Biochemist: The target is a DUF234 domain-containing protein from Hyphomicrobiales: MCAIFAERVLVDKGFAVWLLSQTKFAAVAKSVDLLAEEQAKRPAKAWWRHWWCSVKDTGRQSETDILLVFKDGERRVALHIENKFSAPLVQYQADDYAPRARQMMKNKWVSYDDFETIIIAPKSYLLGNIAECKKFDRMISYERIGQHIPEYETVVRRNVK

The starting minibinder is: QRFSESALAGLLEDLFSEETQRLYRAYRRRTGRGARAFFRAIREGKIPVSPEDAKVAAHFADQ

The predicted pose of the binder on its target:
């Protein structure tokens, strides 16, 4: 699911604009360029993956599921995205997203000046886990993503009880 | 941590029924006010929504 999401952002400008329009970066959504080639230079399994790091304040090791860095002129903005289908958020997983995103602003591979943290999950997951999900800057449902990416609609439909 | 108006408006599409979303659009057209005011209006009983949607709105009315 993460690869499908990230590759859609790369190849579908309309989806990238829609995604950024859900964030505080809406005003620049149509003018940014995704820095996928710069992200691909990192020693990670894929250009959209993050790497394991210790969160400075806690020492916990963690990673972001999907990292997307965009450039608007000289300014760079990042989206740090958690992808949850059904597995519970482990202890501190949601809490660590903002501190991790902040400490990486000056990373040597692909720096950025601002960020938002996002959880993407089925509506039922978001509703059932609001206390943890509201620790992210944005919650976006699979149902809305599925209007753009059919695989997300398919996954939700097959698992409705 | 406080949610921005754009974040609260996004929750209407992600967490709320189509009926409540329709009520929000009508509320916005009628009043010119945003999602925070809408959630507070639900909490105050001024906008009738399902009990489920009222519970969701209560999580964000003071944000």

Where do they meet?

Structural biologist: The target offers a helical patch around Leu126, Leu127, Ile130 and Lys134, a strand from Arg138 to Ser141, and nearby Arg144. The binder engages these mainly through its first and fourth helices. All structures and outcomes here are computed, not measured, and may be mistaken.

Biochemist: With that binder as the template, what does p.Leu15Lys do?

Structural biologist: It is predicted to destabilize the complex. Leu15, in the first helix, rests against the target's Leu126 and Leu127, a greasy surface that probably disfavors a charge. The variant cannot be placed reliably, so its contacts are unknown.

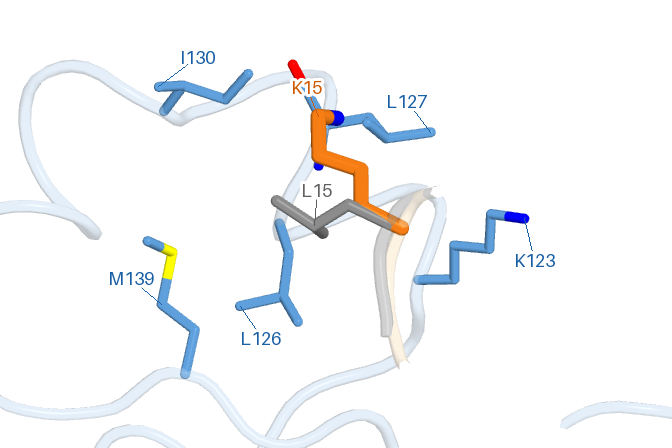
Overlay of p.Leu15Lys on the template's pose near target Leu126 and Leu127, with the old side chain gray, the new orange and target residues blue. Dashes in these pictures mark polar contacts in a single prediction; some don't hold up in repeat predictions, and the text doesn't count them.

Biochemist: And p.Glu13Asn with p.Leu15Glu?

Structural biologist: Destabilization is predicted, with an uncertain pose. Asparagine cannot keep Glu13's salt bridge to target Arg144, and position 15 again brings charge to the leucines. Either could be responsible.

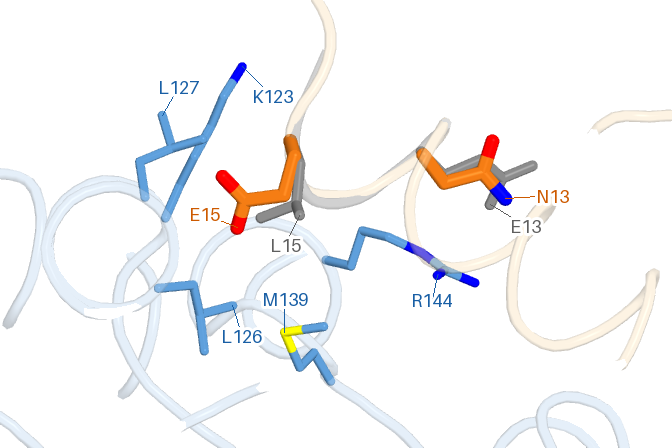
Overlay of p.Glu13Asn and p.Leu15Glu near target Arg144, Leu126 and Leu127.

Biochemist: What about p.Gln1Leu with p.Asp14Tyr?

Structural biologist: The pair is predicted to destabilize the complex, leaving its geometry unclear. Gln1 has no lasting contact, but Asp14 lies against target Ile140, hydrogen-bonds to Ser141's side chain and backbone, and forms a salt bridge with Arg144. Losing that network is the likelier cause.

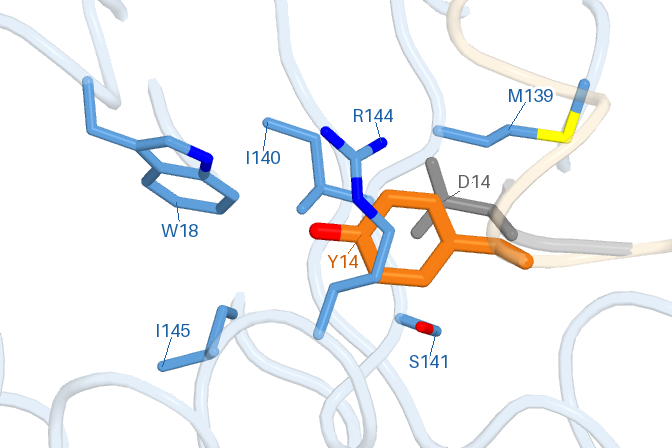
Overlay of p.Asp14Tyr near target Ile140, Ser141 and Arg144.

Biochemist: How do p.Gln1Glu and p.Phe60Tyr fare?

Structural biologist: They yield a less stable predicted complex and no dependable placement. Phe60, in the fourth helix, nestles against target Ile130, Lys134 and Met139. A hydroxyl may fit poorly there, though the other swap could contribute.

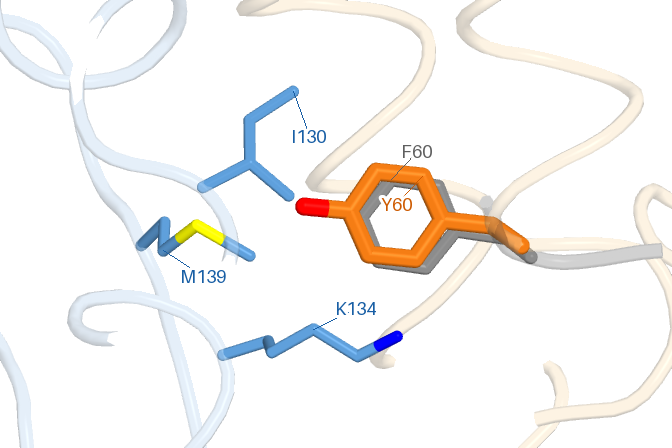
Overlay of p.Phe60Tyr near target Ile130, Lys134 and Met139.

Biochemist: Suppose we take p.His59Phe with p.Phe60Leu?

Structural biologist: That is predicted to destabilize the complex, and the pose is doubtful. His59 touches target Ile130, beside Phe60. Both replacements are hydrophobic, so shape may be the problem.

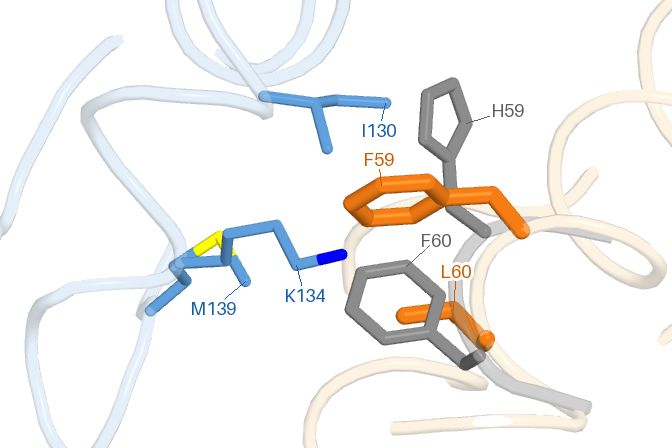
Overlay of p.His59Phe and p.Phe60Leu near target Ile130, Lys134 and Met139.

Biochemist: And p.Asp14Pro alone?

Structural biologist: The prediction is destabilization, without a trustworthy pose. Proline lacks the carboxylate that engages target Ser141 and Arg144, and may also distort the helix.

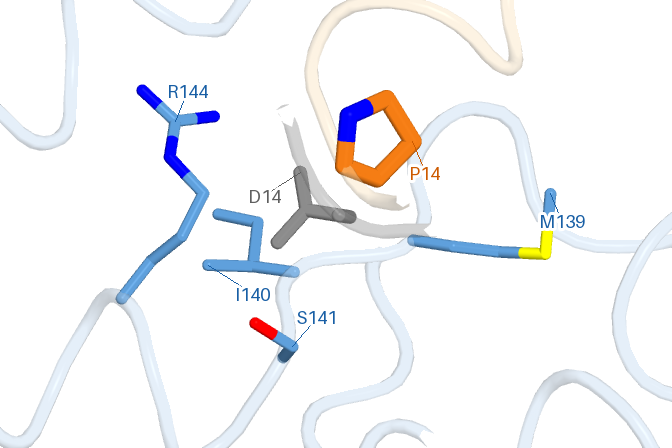
Close-up of p.Asp14Pro near target Ile140, Ser141 and Arg144.

Biochemist: What does p.His59Ile do?

Structural biologist: It is predicted to stabilize the complex and becomes the template. Like histidine, isoleucine contacts target Ile130, but its nonpolar branches probably match that neighbor better. The gain comes although binder Ser6 loses its hydrogen bond to target Arg138 and binder Leu11 loosens from Met139.

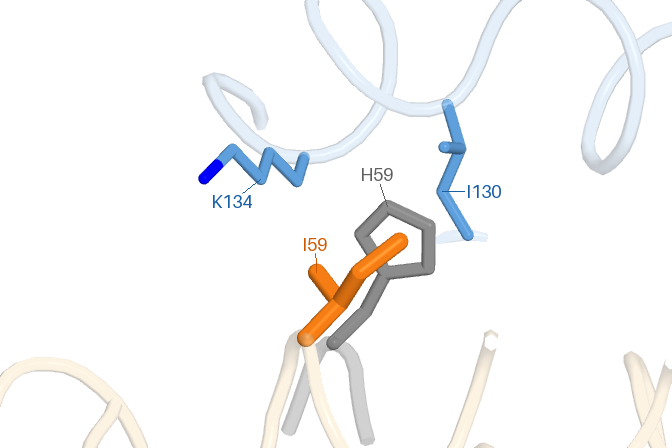
Close-up of p.His59Ile near target Ile130 and Lys134.

Biochemist: How about p.Leu15Lys with p.Val56Ala?

Structural biologist: Strong destabilization is predicted, with no clear binding arrangement. In this template Leu15 reaches target Met139 as well as both leucines, while Val56 only grazes Leu127 and Ile130. Lysine was already unfavorable alone, so alanine's share is unknown.

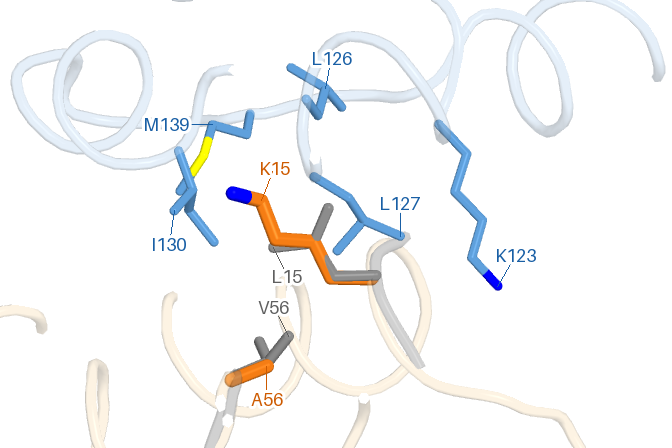
Overlay of p.Leu15Lys and p.Val56Ala near target Leu126, Leu127, Ile130 and Met139.

Biochemist: And p.Arg2Lys with p.Leu15Ile?

Structural biologist: Though conservative, they are predicted to destabilize the complex greatly, and the pose is unresolved. Arg2 hydrogen-bonds to the backbone of target Lys135, which lysine may not reproduce. Isoleucine's earlier branching could equally spoil Leu15's fit.

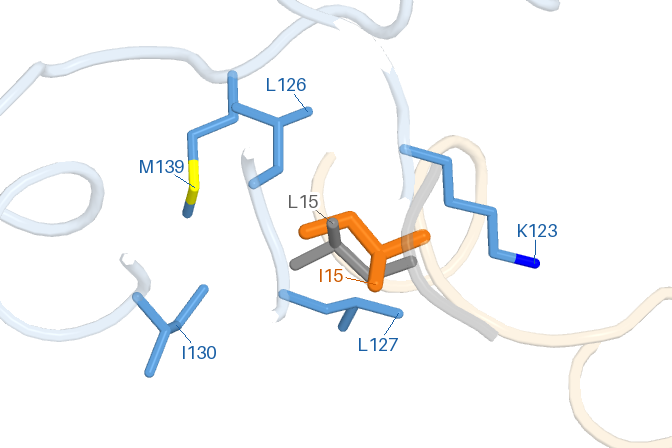
Close-up of p.Leu15Ile near target Leu126, Leu127 and Met139.

Biochemist: What happens with p.Val56Met?

Structural biologist: The predicted complex is far less stable, its arrangement uncertain. Valine, in the fourth helix, just brushes target Leu127 and Ile130, and a longer side chain may lack room.

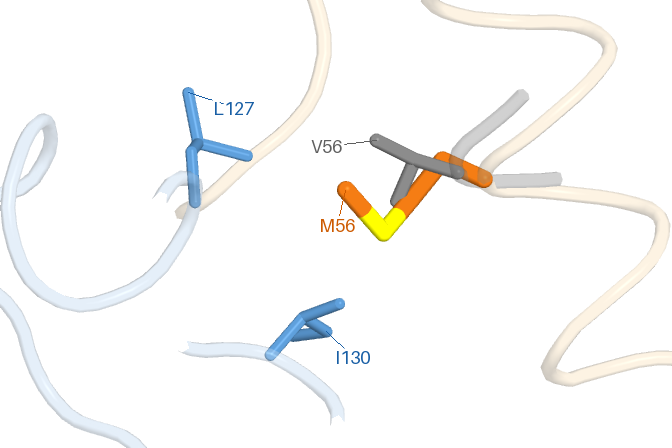
Close-up of p.Val56Met near target Leu127 and Ile130.

Biochemist: And p.Asp14Leu?

Structural biologist: It is predicted to destabilize the complex severely, with no reliable pose. Leucine resembles aspartate in shape and suits a helix, which points to the missing polar bonds with target Ser141 and Arg144.

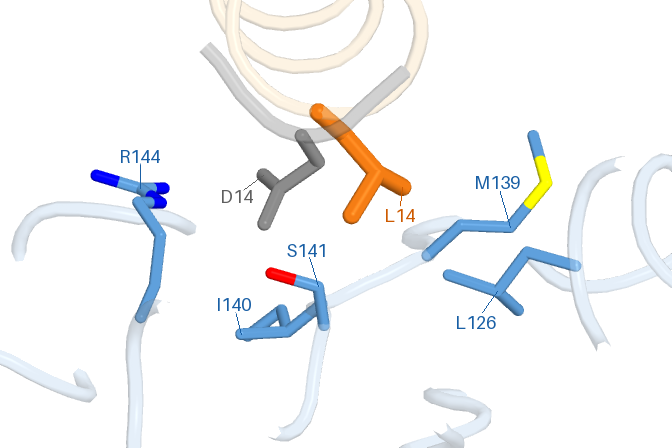
Overlay of p.Asp14Leu near target Ile140, Ser141 and Arg144.

Biochemist: What about p.Ile59Arg?

Structural biologist: A large destabilization is expected, and the placement is unsure. Arginine replaces a nonpolar partner for target Ile130 with a positive charge near Lys134, plausibly a poor match for both.

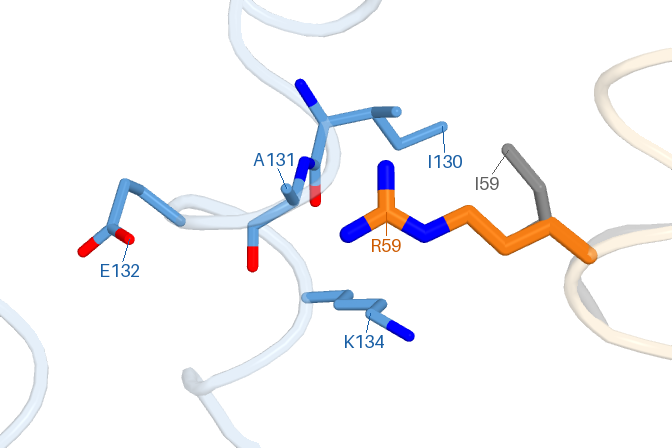
Overlay of p.Ile59Arg near target Ile130 and Lys134.

Biochemist: How do p.Leu11His and p.Glu44Ala fare?

Structural biologist: Together they are predicted to stabilize the complex, and both enter the template. Leu11 hardly reached target Met139, whereas histidine lies against Arg138 and Met139 and hydrogen-bonds to the latter's backbone. Target Arg138 also gains a salt bridge from binder Asp14 and a hydrogen bond from Gly10's backbone, while binder Phe60 leaves Ile130 and Lys134. Position 44, in the third helix, stays clear of the target, so histidine is the likelier contributor, though it is not tested alone.

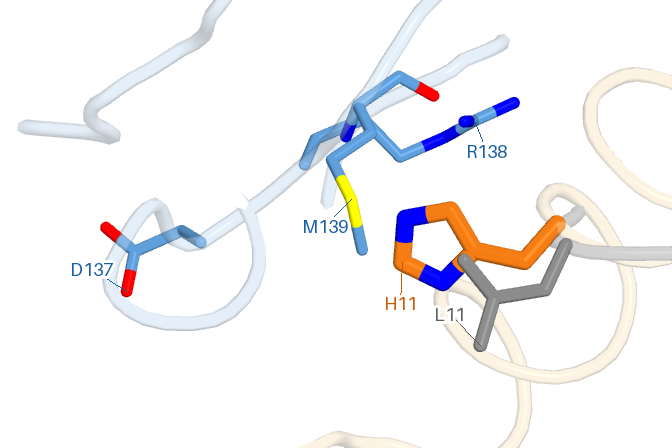
Close-up of p.Leu11His near target Asp137, Arg138 and Met139.

Biochemist: And p.Asp14Ile with p.Ser17Tyr?

Structural biologist: That variant is predicted to destabilize the complex sharply and has no settled pose. Asp14 now bridges target Arg138 and Arg144, which isoleucine cannot do. Ser17, in a loop, only skims target Lys123, and tyrosine's effect cannot be separated.

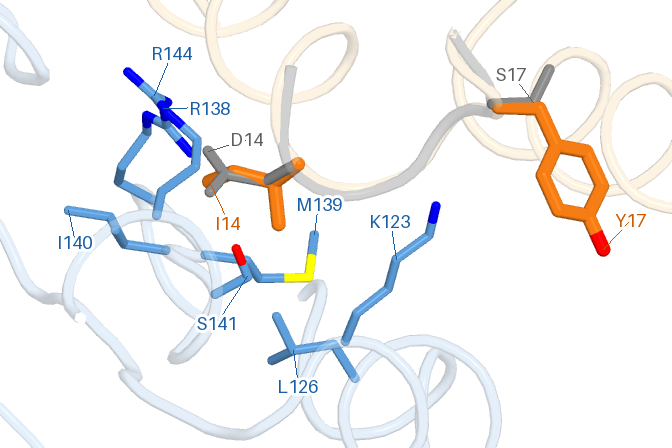
Overlay of p.Asp14Ile and p.Ser17Tyr near target Lys123, Arg138, Ser141 and Arg144.

Biochemist: What does p.Ala7Leu do?

Structural biologist: Predicted stability falls steeply, and the pose becomes unreliable. Ala7, in the first helix, lightly touches target Asp137 and Arg138. Leucine may crowd these charged residues.

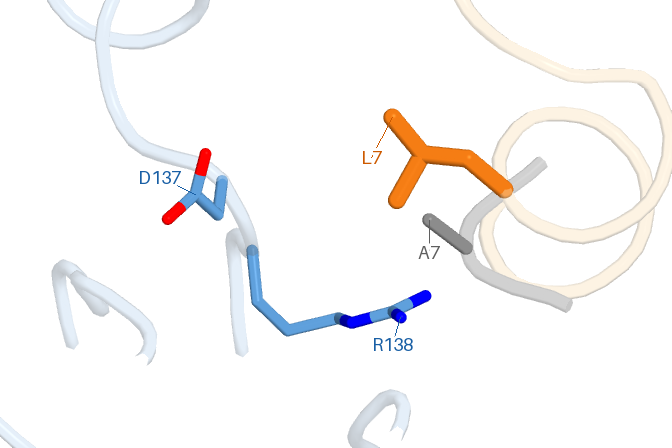
Close-up of p.Ala7Leu near target Asp137 and Arg138.

Biochemist: And p.Ser6Pro?

Structural biologist: Stabilization is predicted, so it joins the template. Serine only grazed target Thr23, whereas proline sits against Ala26. Binder Ser4 now meets target Lys24, and binder His11 hydrogen-bonds to Arg138. Proline is often comfortable at the start of a helix, and may steady this end.

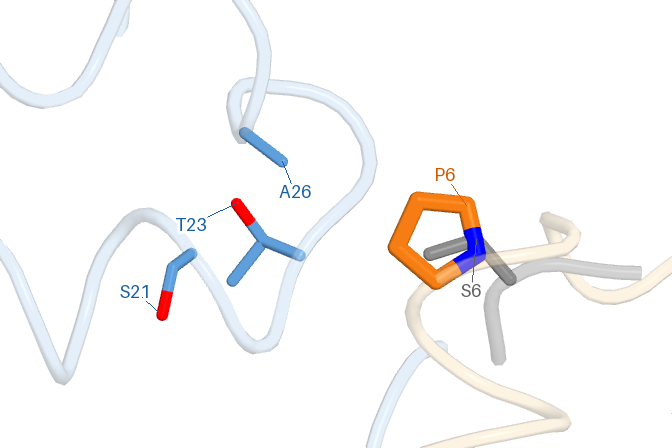
Close-up of p.Ser6Pro near target Ser21, Thr23 and Ala26.

Biochemist: What about p.Val56Met on this template?

Structural biologist: It is again predicted to destabilize the complex greatly. Valine makes only glancing contact with target Leu127, while methionine presses against Leu127 and Ile130. Those fuller contacts do not explain the loss, though crowding remains possible.

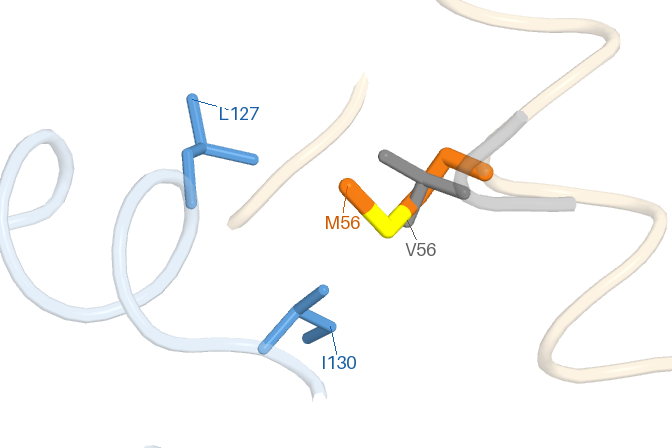
Close-up of p.Val56Met beside target Leu127 and Ile130.

Biochemist: And p.Phe3Trp with p.Phe39Tyr?

Structural biologist: They are predicted to stabilize the complex substantially, and both are kept. In the binder's opening loop, Phe3 contacts target Lys134 and Asp137, and tryptophan's broader ring adds Met139. Binder Gly10 loses its hydrogen bond to target Arg138. Position 39, in the third helix, has no persistent target contact either way, but tyrosine could act through the fold, so the credit cannot be assigned.

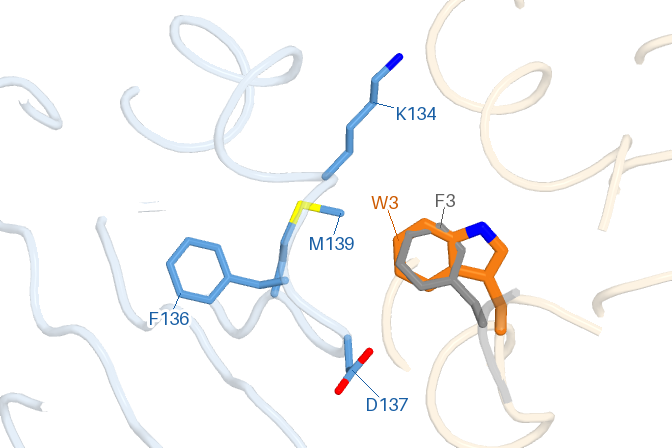
Close-up of p.Phe3Trp near target Lys134, Asp137 and Met139.

Biochemist: Which design is best overall?

Structural biologist: That last variant, which carries p.Phe3Trp, p.Ser6Pro, p.Leu11His, p.Phe39Tyr, p.Glu44Ala and p.His59Ile. Its interface is confidently modelled, and the complex is predicted to be far more stable than at the start. Its sequence is: QRWSEPALAGHLEDLFSEETQRLYRAYRRRTGRGARAFYRAIRAGKIPVSPEDAKVAAIFADQ

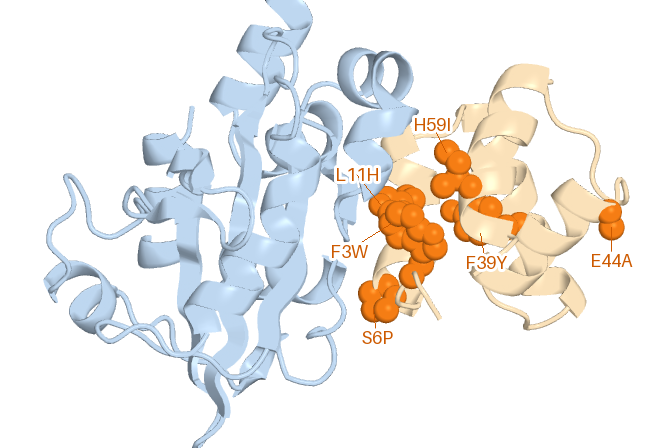
The final complex, with the target pale blue, the binder pale orange and side chains that differ from the start as orange spheres.

Biochemist: So what does this target want from a binder?

Structural biologist: The predictions favor a polar anchor beside a hydrophobic patch. The anchor is binder Asp14, bonded to target Ser141, Arg138 and Arg144, flanked by Glu13 at Arg144 and His11 at Arg138 and Met139's backbone.

For the patch, they favor binder Leu15 against target Leu126, Leu127 and Met139, Ile59 against Ile130 and Lys134, and Phe60 against Met139. Near the binder's N-terminus, Arg2 bonds to the backbone of target residues 134 to 136 and pairs with Asp137, Trp3 spans Lys134, Asp137 and Met139, and Pro6 meets Thr23 and Ala26. The preferences at binder positions 2, 3, 11, 13 and 60 are less certain, since they rest on paired swaps.

The predictions argue against removing the carboxylate at binder position 14, placing charge at 15 or arginine at 59, and enlarging Ala7 to leucine or Val56 to methionine, even where the bulk adds contact.